Editing a minibinder against profilin

The target is profilin from Oikopleura dioica.

Target sequence: MLLFLRNSLLYSFLCPEKSQLTMLGTGGWDIYVSGVNGFVGKDGVTKGGLFDANSGNPWCQQDCSRLHPAEVTKMIKALEAGNKDEAITCSKVKFNIVAIEKDNTLMHAFGPKNIPMVMKITEGKRAIVIGFGDENSNHGSMTAAVERTVAYLNPAGY

Starting binder sequence: SFEEQERDHRRYLEILEEALEDHRAGRPNKKYSPSNPETGEPDLEHAIRLVRERMAERAAAYAAQQ

Computed backbone of the complex, before any changes:
Amino acid sequence: MLLFLRNSLLYSFLCPEKSQLTMLGTGGWDIYVSGVNGFVGKDGVTKGGLFDANSGNPWCQQDCSRLHPAEVTKMIKALEAGNKDEAITCSKVKFNIVAIEKDNTLMHAFGPKNIPMVMKITEGKRAIVIGFGDENSNHGSMTAAVERTVAYLNPAGY
Amino acid sequence: SFEEQERDHRRYLEILEEALEDHRAGRPNKKYSPSNPETGEPDLEHAIRLVRERMAERAAAYAAQQ
């Protein structure tokens, strides 16, 4: 029942607009990240964005403008290699990789002040969703938020 | 260094374990999400398991180098 309603609403409201935004490039990506339907500001995610998986450039981001494209691409390389020993940084701050799961698509890490980070690459490997929490964040809730965002993007061919 | 990363993981693990203990005892904890009781304890247990497994993996690799 929930899946049926979700699919119906997606088809009714998002199909033509999503196709148009995809064809016009990165414009309008903010609906995935911020605002009423975006993943940042919910489920313990306090900062984050949607990034190009090849360049590491943001398509849209909220409160993580100092996350550099080179840092993103390094994290993606570590993710795809399953290399938990890679020295990664976010905004020049060291993060410790805890786990790489789901066939090297999902990474869990933490940084200073025990800030959790979750990231997941899309099935087509064109985009990566990255979320950061704070000291009060529930890791499982953050993972669910990131996974839902990726699951929304996958049918569009990302 | 191994020792620095070991301290980082240990501190992170302690925070997660405190949150789980508080949850089981009915005490409030800032790290526990009150909004989803179905996932609260399982999510904390899963995160703790991941950190413990990572620490064990790192310790074994370090010992093999000695």

All structures and binding effects described here are computed predictions, and none is an experimental measurement.

1. Before I order the mutant that changes the binder's aspartate 43 to glutamine, does the edit hurt binding? Yes, predicted binding suffers badly. Asp43 sits in a loop and rests against the target's Gly140, whereas the glutamine mutant has no reliable bound position. The extra length or the lost charge may be responsible. The starting design remains the template, the best design so far, on which each edit is made.

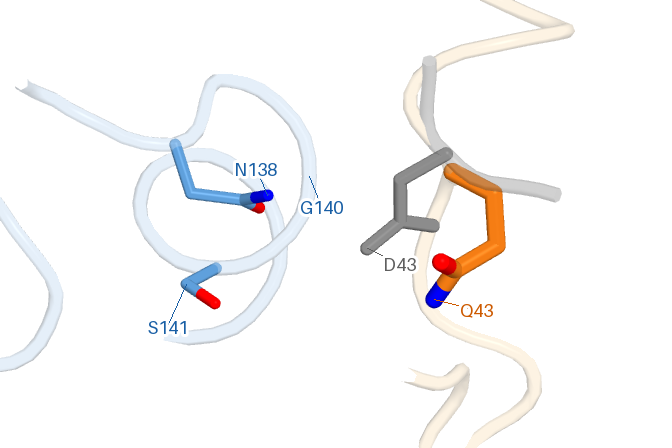
Binder aspartate 43 to glutamine, with the old side chain in gray, the new one in orange, and target residues Asn138, Gly140 and Ser141 in blue. In every panel, a dashed line is a polar contact in that particular model; the text counts only contacts that most of the models share.

2. If the valine 51 to tyrosine mutant were made, would it lose grip on the target? Yes, its modelled grip would loosen greatly. Val51, in the binder's second helix, only grazes the target's Val98. With tyrosine there, the binder cannot be placed with confidence, perhaps because the site has no room for a large ring. Valine stays.

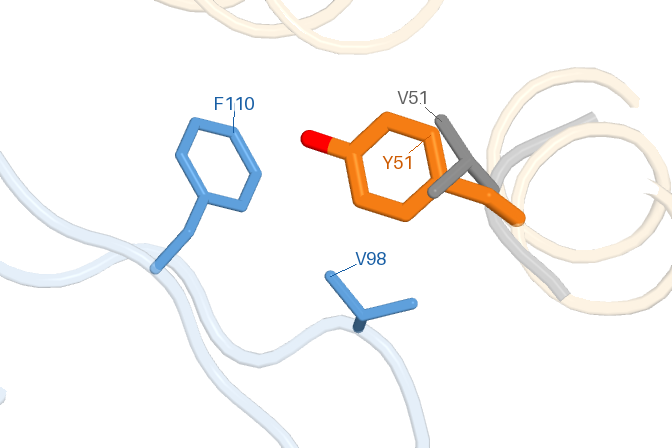
Valine 51 to tyrosine, with the mutant laid onto the template's pose, beside target Val98 and Phe110.

3. Tighter or looser binding after changing isoleucine 15 to methionine? Tighter, by prediction, and this mutant becomes the template. Both side chains reach from the binder's first helix to lie against the target's Asn114, so the contacts alone do not explain the gain. Unbranched, flexible methionine may simply settle there more easily.

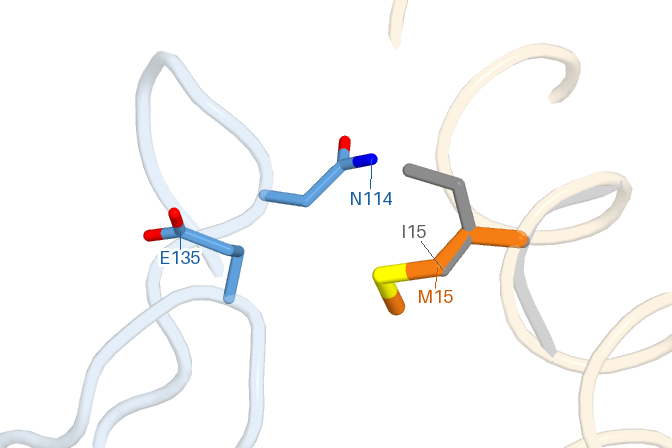
Isoleucine 15 to methionine, shown with target Asn114 and Glu135.

4. Before lysine 30 to valine goes on the order sheet, does it hurt binding? Yes, binding is predicted to suffer. The binder's loop residue Lys30 lies against the target's Asn136, which valine only just reaches. The shorter side chain probably gives up useful surface contact, and the template keeps lysine.

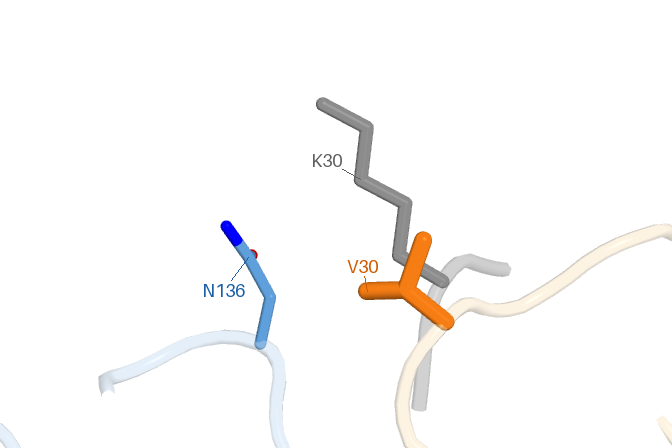
Lysine 30 to valine, next to target Asn136.

5. Would changing tyrosine 12 to histidine cost the binder its grip? Yes, the predicted grip becomes far looser. In the template, Tyr12 of the first helix nestles against the target's Phe110 and Asn114 and hydrogen-bonds to its His139. The mutant finds no convincing way to sit on the target, suggesting that a smaller, more polar ring cannot fill this role. The edit is dropped.

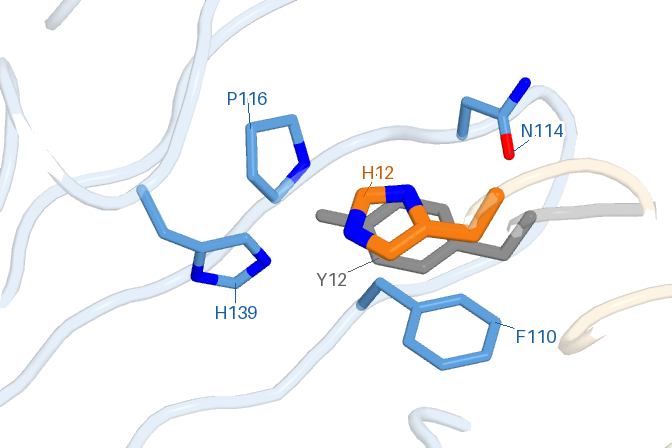
Tyrosine 12 to histidine, among target Phe110, Asn114, Pro116 and His139.

6. Is binding tighter or looser with arginine 54 changed to methionine? Much looser, as modelled. From the binder's second helix, Arg54 hydrogen-bonds to the target backbone at Lys84 and Ile97, leans on target Lys84 and Val98, and forms a salt bridge with target Asp85. Methionine offers neither the charge nor the hydrogen-bond donors, which likely explains why no dependable complex emerges. Arginine stays.

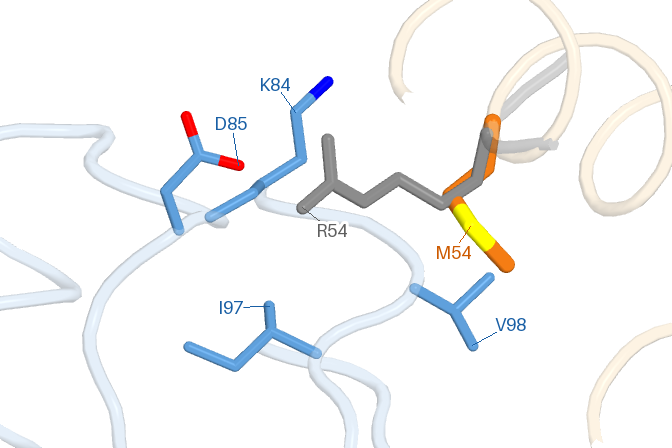
Arginine 54 to methionine, with the mutant laid onto the template's pose, near target Lys84, Asp85, Ile97 and Val98.

7. Before I order tyrosine 12 to tryptophan, should I expect it to hurt binding? Yes, computed binding suffers severely. Binder Tyr12 touches the target's Phe110 and Asn114 and hydrogen-bonds to its His139, but with tryptophan the whole binding arrangement becomes uncertain. Since histidine also fares poorly, ring size and shape seem to matter beyond aromatic character alone. The template is unchanged.

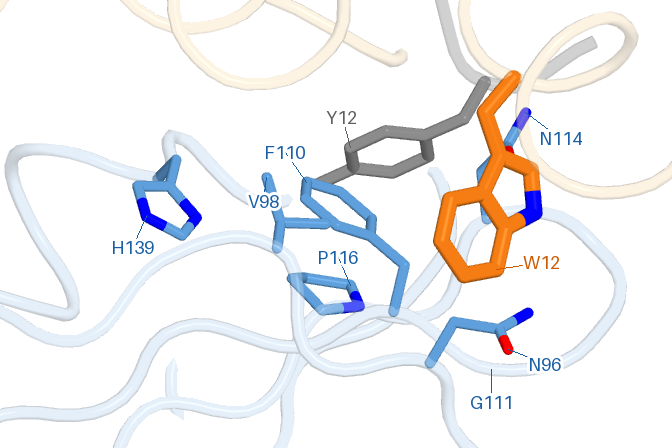
Tyrosine 12 to tryptophan, with target residues including Phe110, Asn114, Pro116 and His139.

8. If the histidine 9 to tyrosine mutant were made, would it lose grip? No, its grip is predicted to tighten. His9, in the binder's first helix, rests on the target's Asn96 and Phe110. Tyrosine keeps both contacts, adds one with target Ile97 and hydrogen-bonds to that residue's backbone. Its longer reach and hydroxyl group plausibly account for the gain. The template now carries Tyr9 along with Met15.

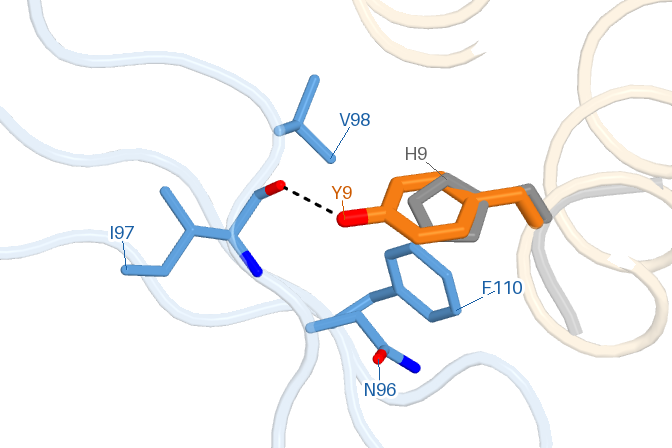
Histidine 9 to tyrosine, beside target Asn96, Ile97, Val98 and Phe110.

9. Tighter or looser after changing lysine 31 to leucine? Looser, in the prediction. The binder's loop residue Lys31 hydrogen-bonds to the backbone of target Glu135, and leucine loses that bond. The contact with target Asn136 and the bond from the binder's backbone to target Asn138 both survive. New contacts appear, from Leu31 to target Ser137 and from binder Ala47 to target His139, but apparently they do not compensate. Lysine stays.

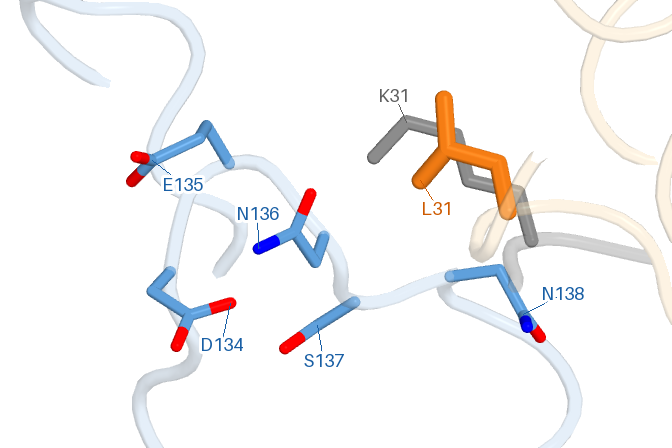
Lysine 31 to leucine, along the target stretch from Asp134 to Asn138.

10. Before I put glutamate 57 to serine on the order sheet, does it hurt binding? No, it is predicted to be essentially neutral. Glu57, in the binder's second helix, forms a salt bridge with the target's Lys84, while serine makes no lasting contact. The bridge seems to contribute little, as is common when water competes for charged groups. With nothing gained, the template keeps glutamate.

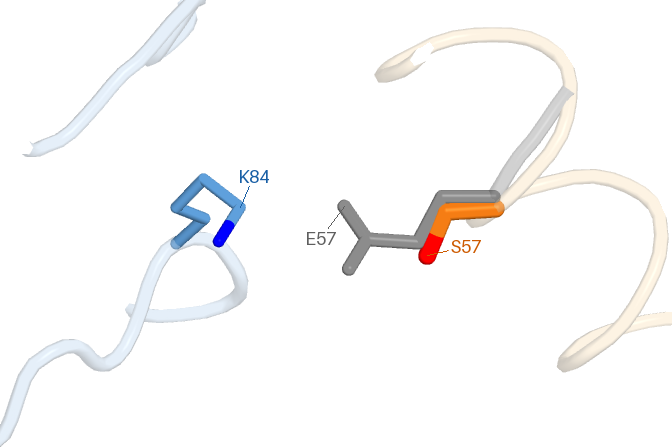
Glutamate 57 to serine, shown with target Lys84.

11. Would a tyrosine 9 to leucine mutant lose its hold on the target? Yes, its computed hold would weaken sharply. Leucine still meets the target's Phe110 but loses target Asn96 and Ile97, including the backbone hydrogen bond. Elsewhere, binder Val51 comes away from target Val98, although binder Tyr12 gains a hydrogen bond to target His139. Hydrophobicity alone seems a poor substitute for tyrosine's reach and hydroxyl, so Tyr9 remains.

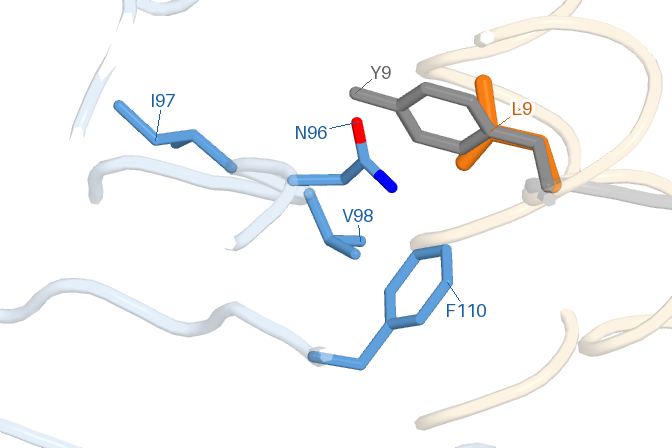
Tyrosine 9 to leucine, beside target Asn96, Ile97, Val98 and Phe110.

12. Does changing serine 33 to proline make binding tighter or looser? Far looser, according to the prediction. Ser33, in the binder's loop, merely brushes the target's Asn138 and Ser141, and proline has no stable contact. Such a small contact change hardly explains the result. Proline restricts the backbone and removes its amide hydrogen, so it may disturb the loop's shape. The template keeps serine.

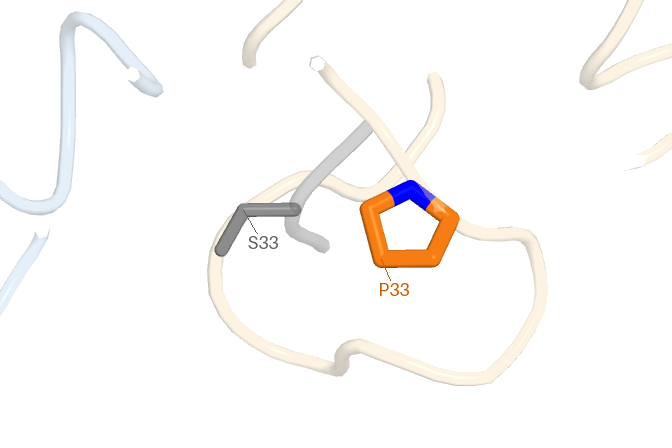
Serine 33 to proline, with the old binder laid onto the new pose and no target residue near enough to draw.

13. Before ordering serine 33 to tyrosine, should I expect binding to suffer? Yes, modelled binding weakens. Where serine skims the target's Asn138 and Ser141, tyrosine skims its Asn136 and Asn138, and the backbone of binder Lys31 loses its hydrogen bond to target Asn138. Together with the proline result, this suggests that a small, accommodating residue helps position the loop. Serine stays.

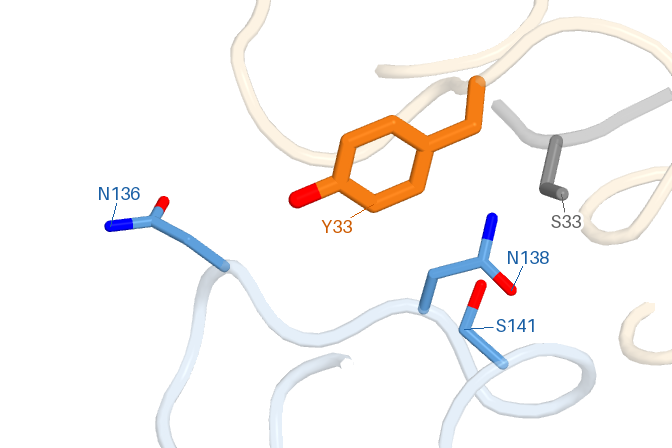
Serine 33 to tyrosine, near target Asn136, Asn138 and Ser141.

14. If the leucine 50 to serine mutant were made, would its grip slip? Yes, its predicted grip would loosen a great deal. Leu50, in the binder's second helix, presses against the target's Ala99 and Glu101. Serine holds neither, and the binder shifts. Its Gln5 and Asp8 gain contacts with target Asn96, but its Tyr9 leaves target Asn96 and Phe110, and its Tyr12 leaves target Asn114. Leucine's nonpolar bulk probably helps seat the whole binder, and it is retained.

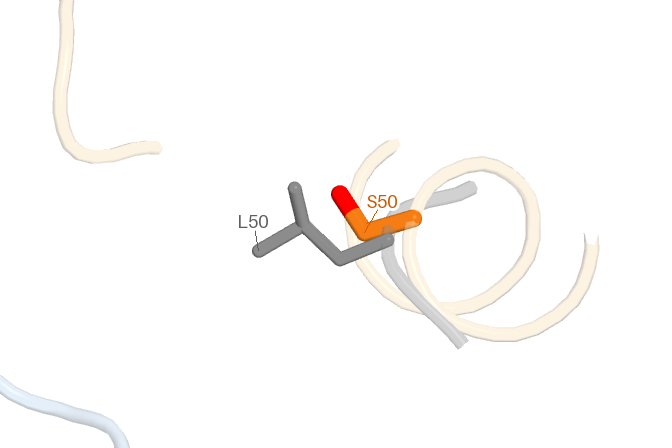
Leucine 50 to serine, with the old binder laid onto the new pose and no target residue close enough to show.

15. Tighter or looser binding after changing tyrosine 12 to phenylalanine? Looser, as computed. Both rings lie against the target's Phe110 and Asn114, so the contacts leave the loss unexplained. The missing hydroxyl may matter: binder Tyr12 hydrogen-bonds to target His139 in some designs, though not in the current template. Tyrosine stays.

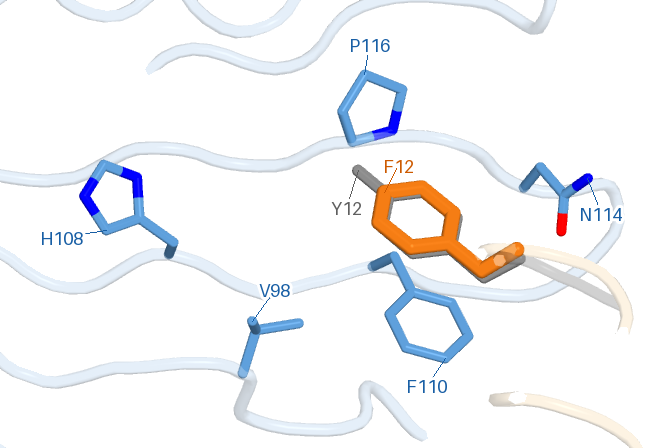
Tyrosine 12 to phenylalanine, among target Val98, His108, Phe110, Asn114 and Pro116.

16. Before arginine 11 to serine goes on my order sheet, does it hurt binding? No, predicted binding is about the same. Arg11, in the binder's first helix, makes only glancing contact with the target's Asn114. Serine hydrogen-bonds to that residue through both its backbone and its side chain, but these bonds may merely replace ones made with water. The edit is not carried forward.

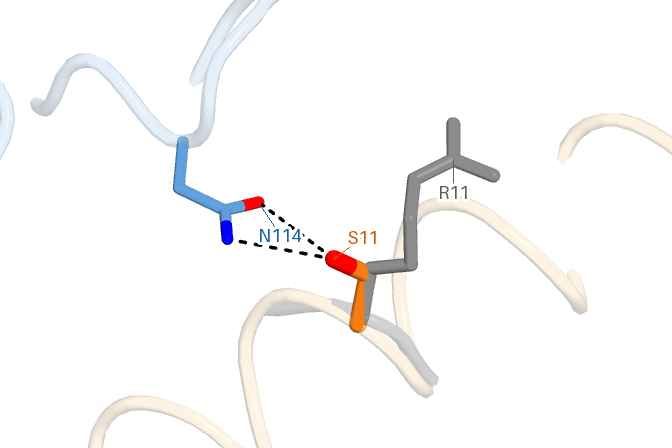
Arginine 11 to serine, next to target Asn114.

17. Would the binder lose grip with glutamine 5 changed to glycine? No, its modelled grip stays much the same. Gln5, in the first helix, scarcely reaches the target's Lys94 and Asn96, and glycine makes no persistent contact. Those light touches appear dispensable, and the template stays as it is.

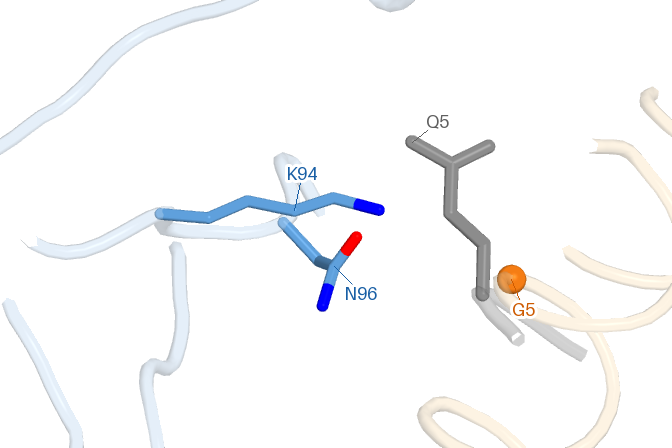
Glutamine 5 to glycine, shown with target Lys94 and Asn96.

The best design overall carries two edits, isoleucine 15 to methionine and histidine 9 to tyrosine. It is predicted to bind far better than the starting design, and its interface is modelled with confidence.

Final binder sequence: SFEEQERDYRRYLEMLEEALEDHRAGRPNKKYSPSNPETGEPDLEHAIRLVRERMAERAAAYAAQQ

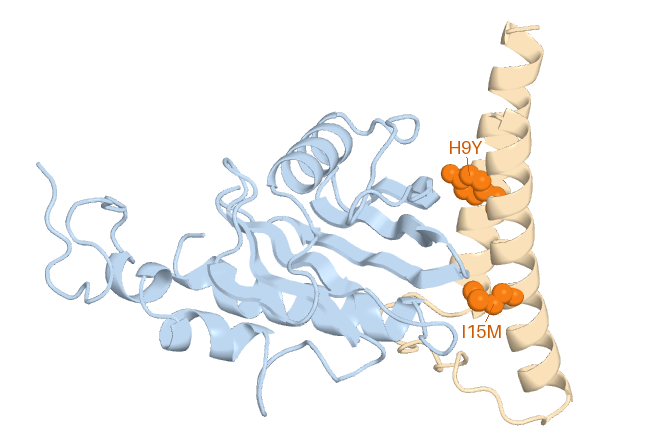
The whole final complex, with the target in pale blue, the binder in pale orange and the side chains that differ from the start as orange spheres.

What does this profilin want from a binder? On the binder's first helix, the predictions favor tyrosines at positions 9 and 12, both against the target's Phe110. Tyr9 also reaches the backbone of target Ile97, which histidine and leucine do not, and Tyr12 outperforms phenylalanine, histidine and tryptophan. Methionine is preferred to isoleucine at position 15, beside target Asn114. Binder Asp8 hydrogen-bonds to target Asn96, though no mutant tests its importance.

On the second helix, the predictions favor arginine at 54 to engage the target's Asp85 and nearby backbone, nonpolar leucine at 50 against target Ala99 and Glu101, and compact valine at 51 by target Val98. Among the binder's loop positions, they favor long lysines at 30 and 31 along target Glu135 and Asn136, small serine at 33 and aspartate at 43.

Binder positions 5, 11 and 57 tolerate the smaller residues tried, so a hydrogen bond gained or a salt bridge lost need not change predicted binding. The predictions argue against bulky rings at 33 or 51, proline at 33, glutamine at 43, shorter side chains at 30 or 50, and nonpolar replacements for the hydrogen-bonding side chains at 9, 12, 31 and 54.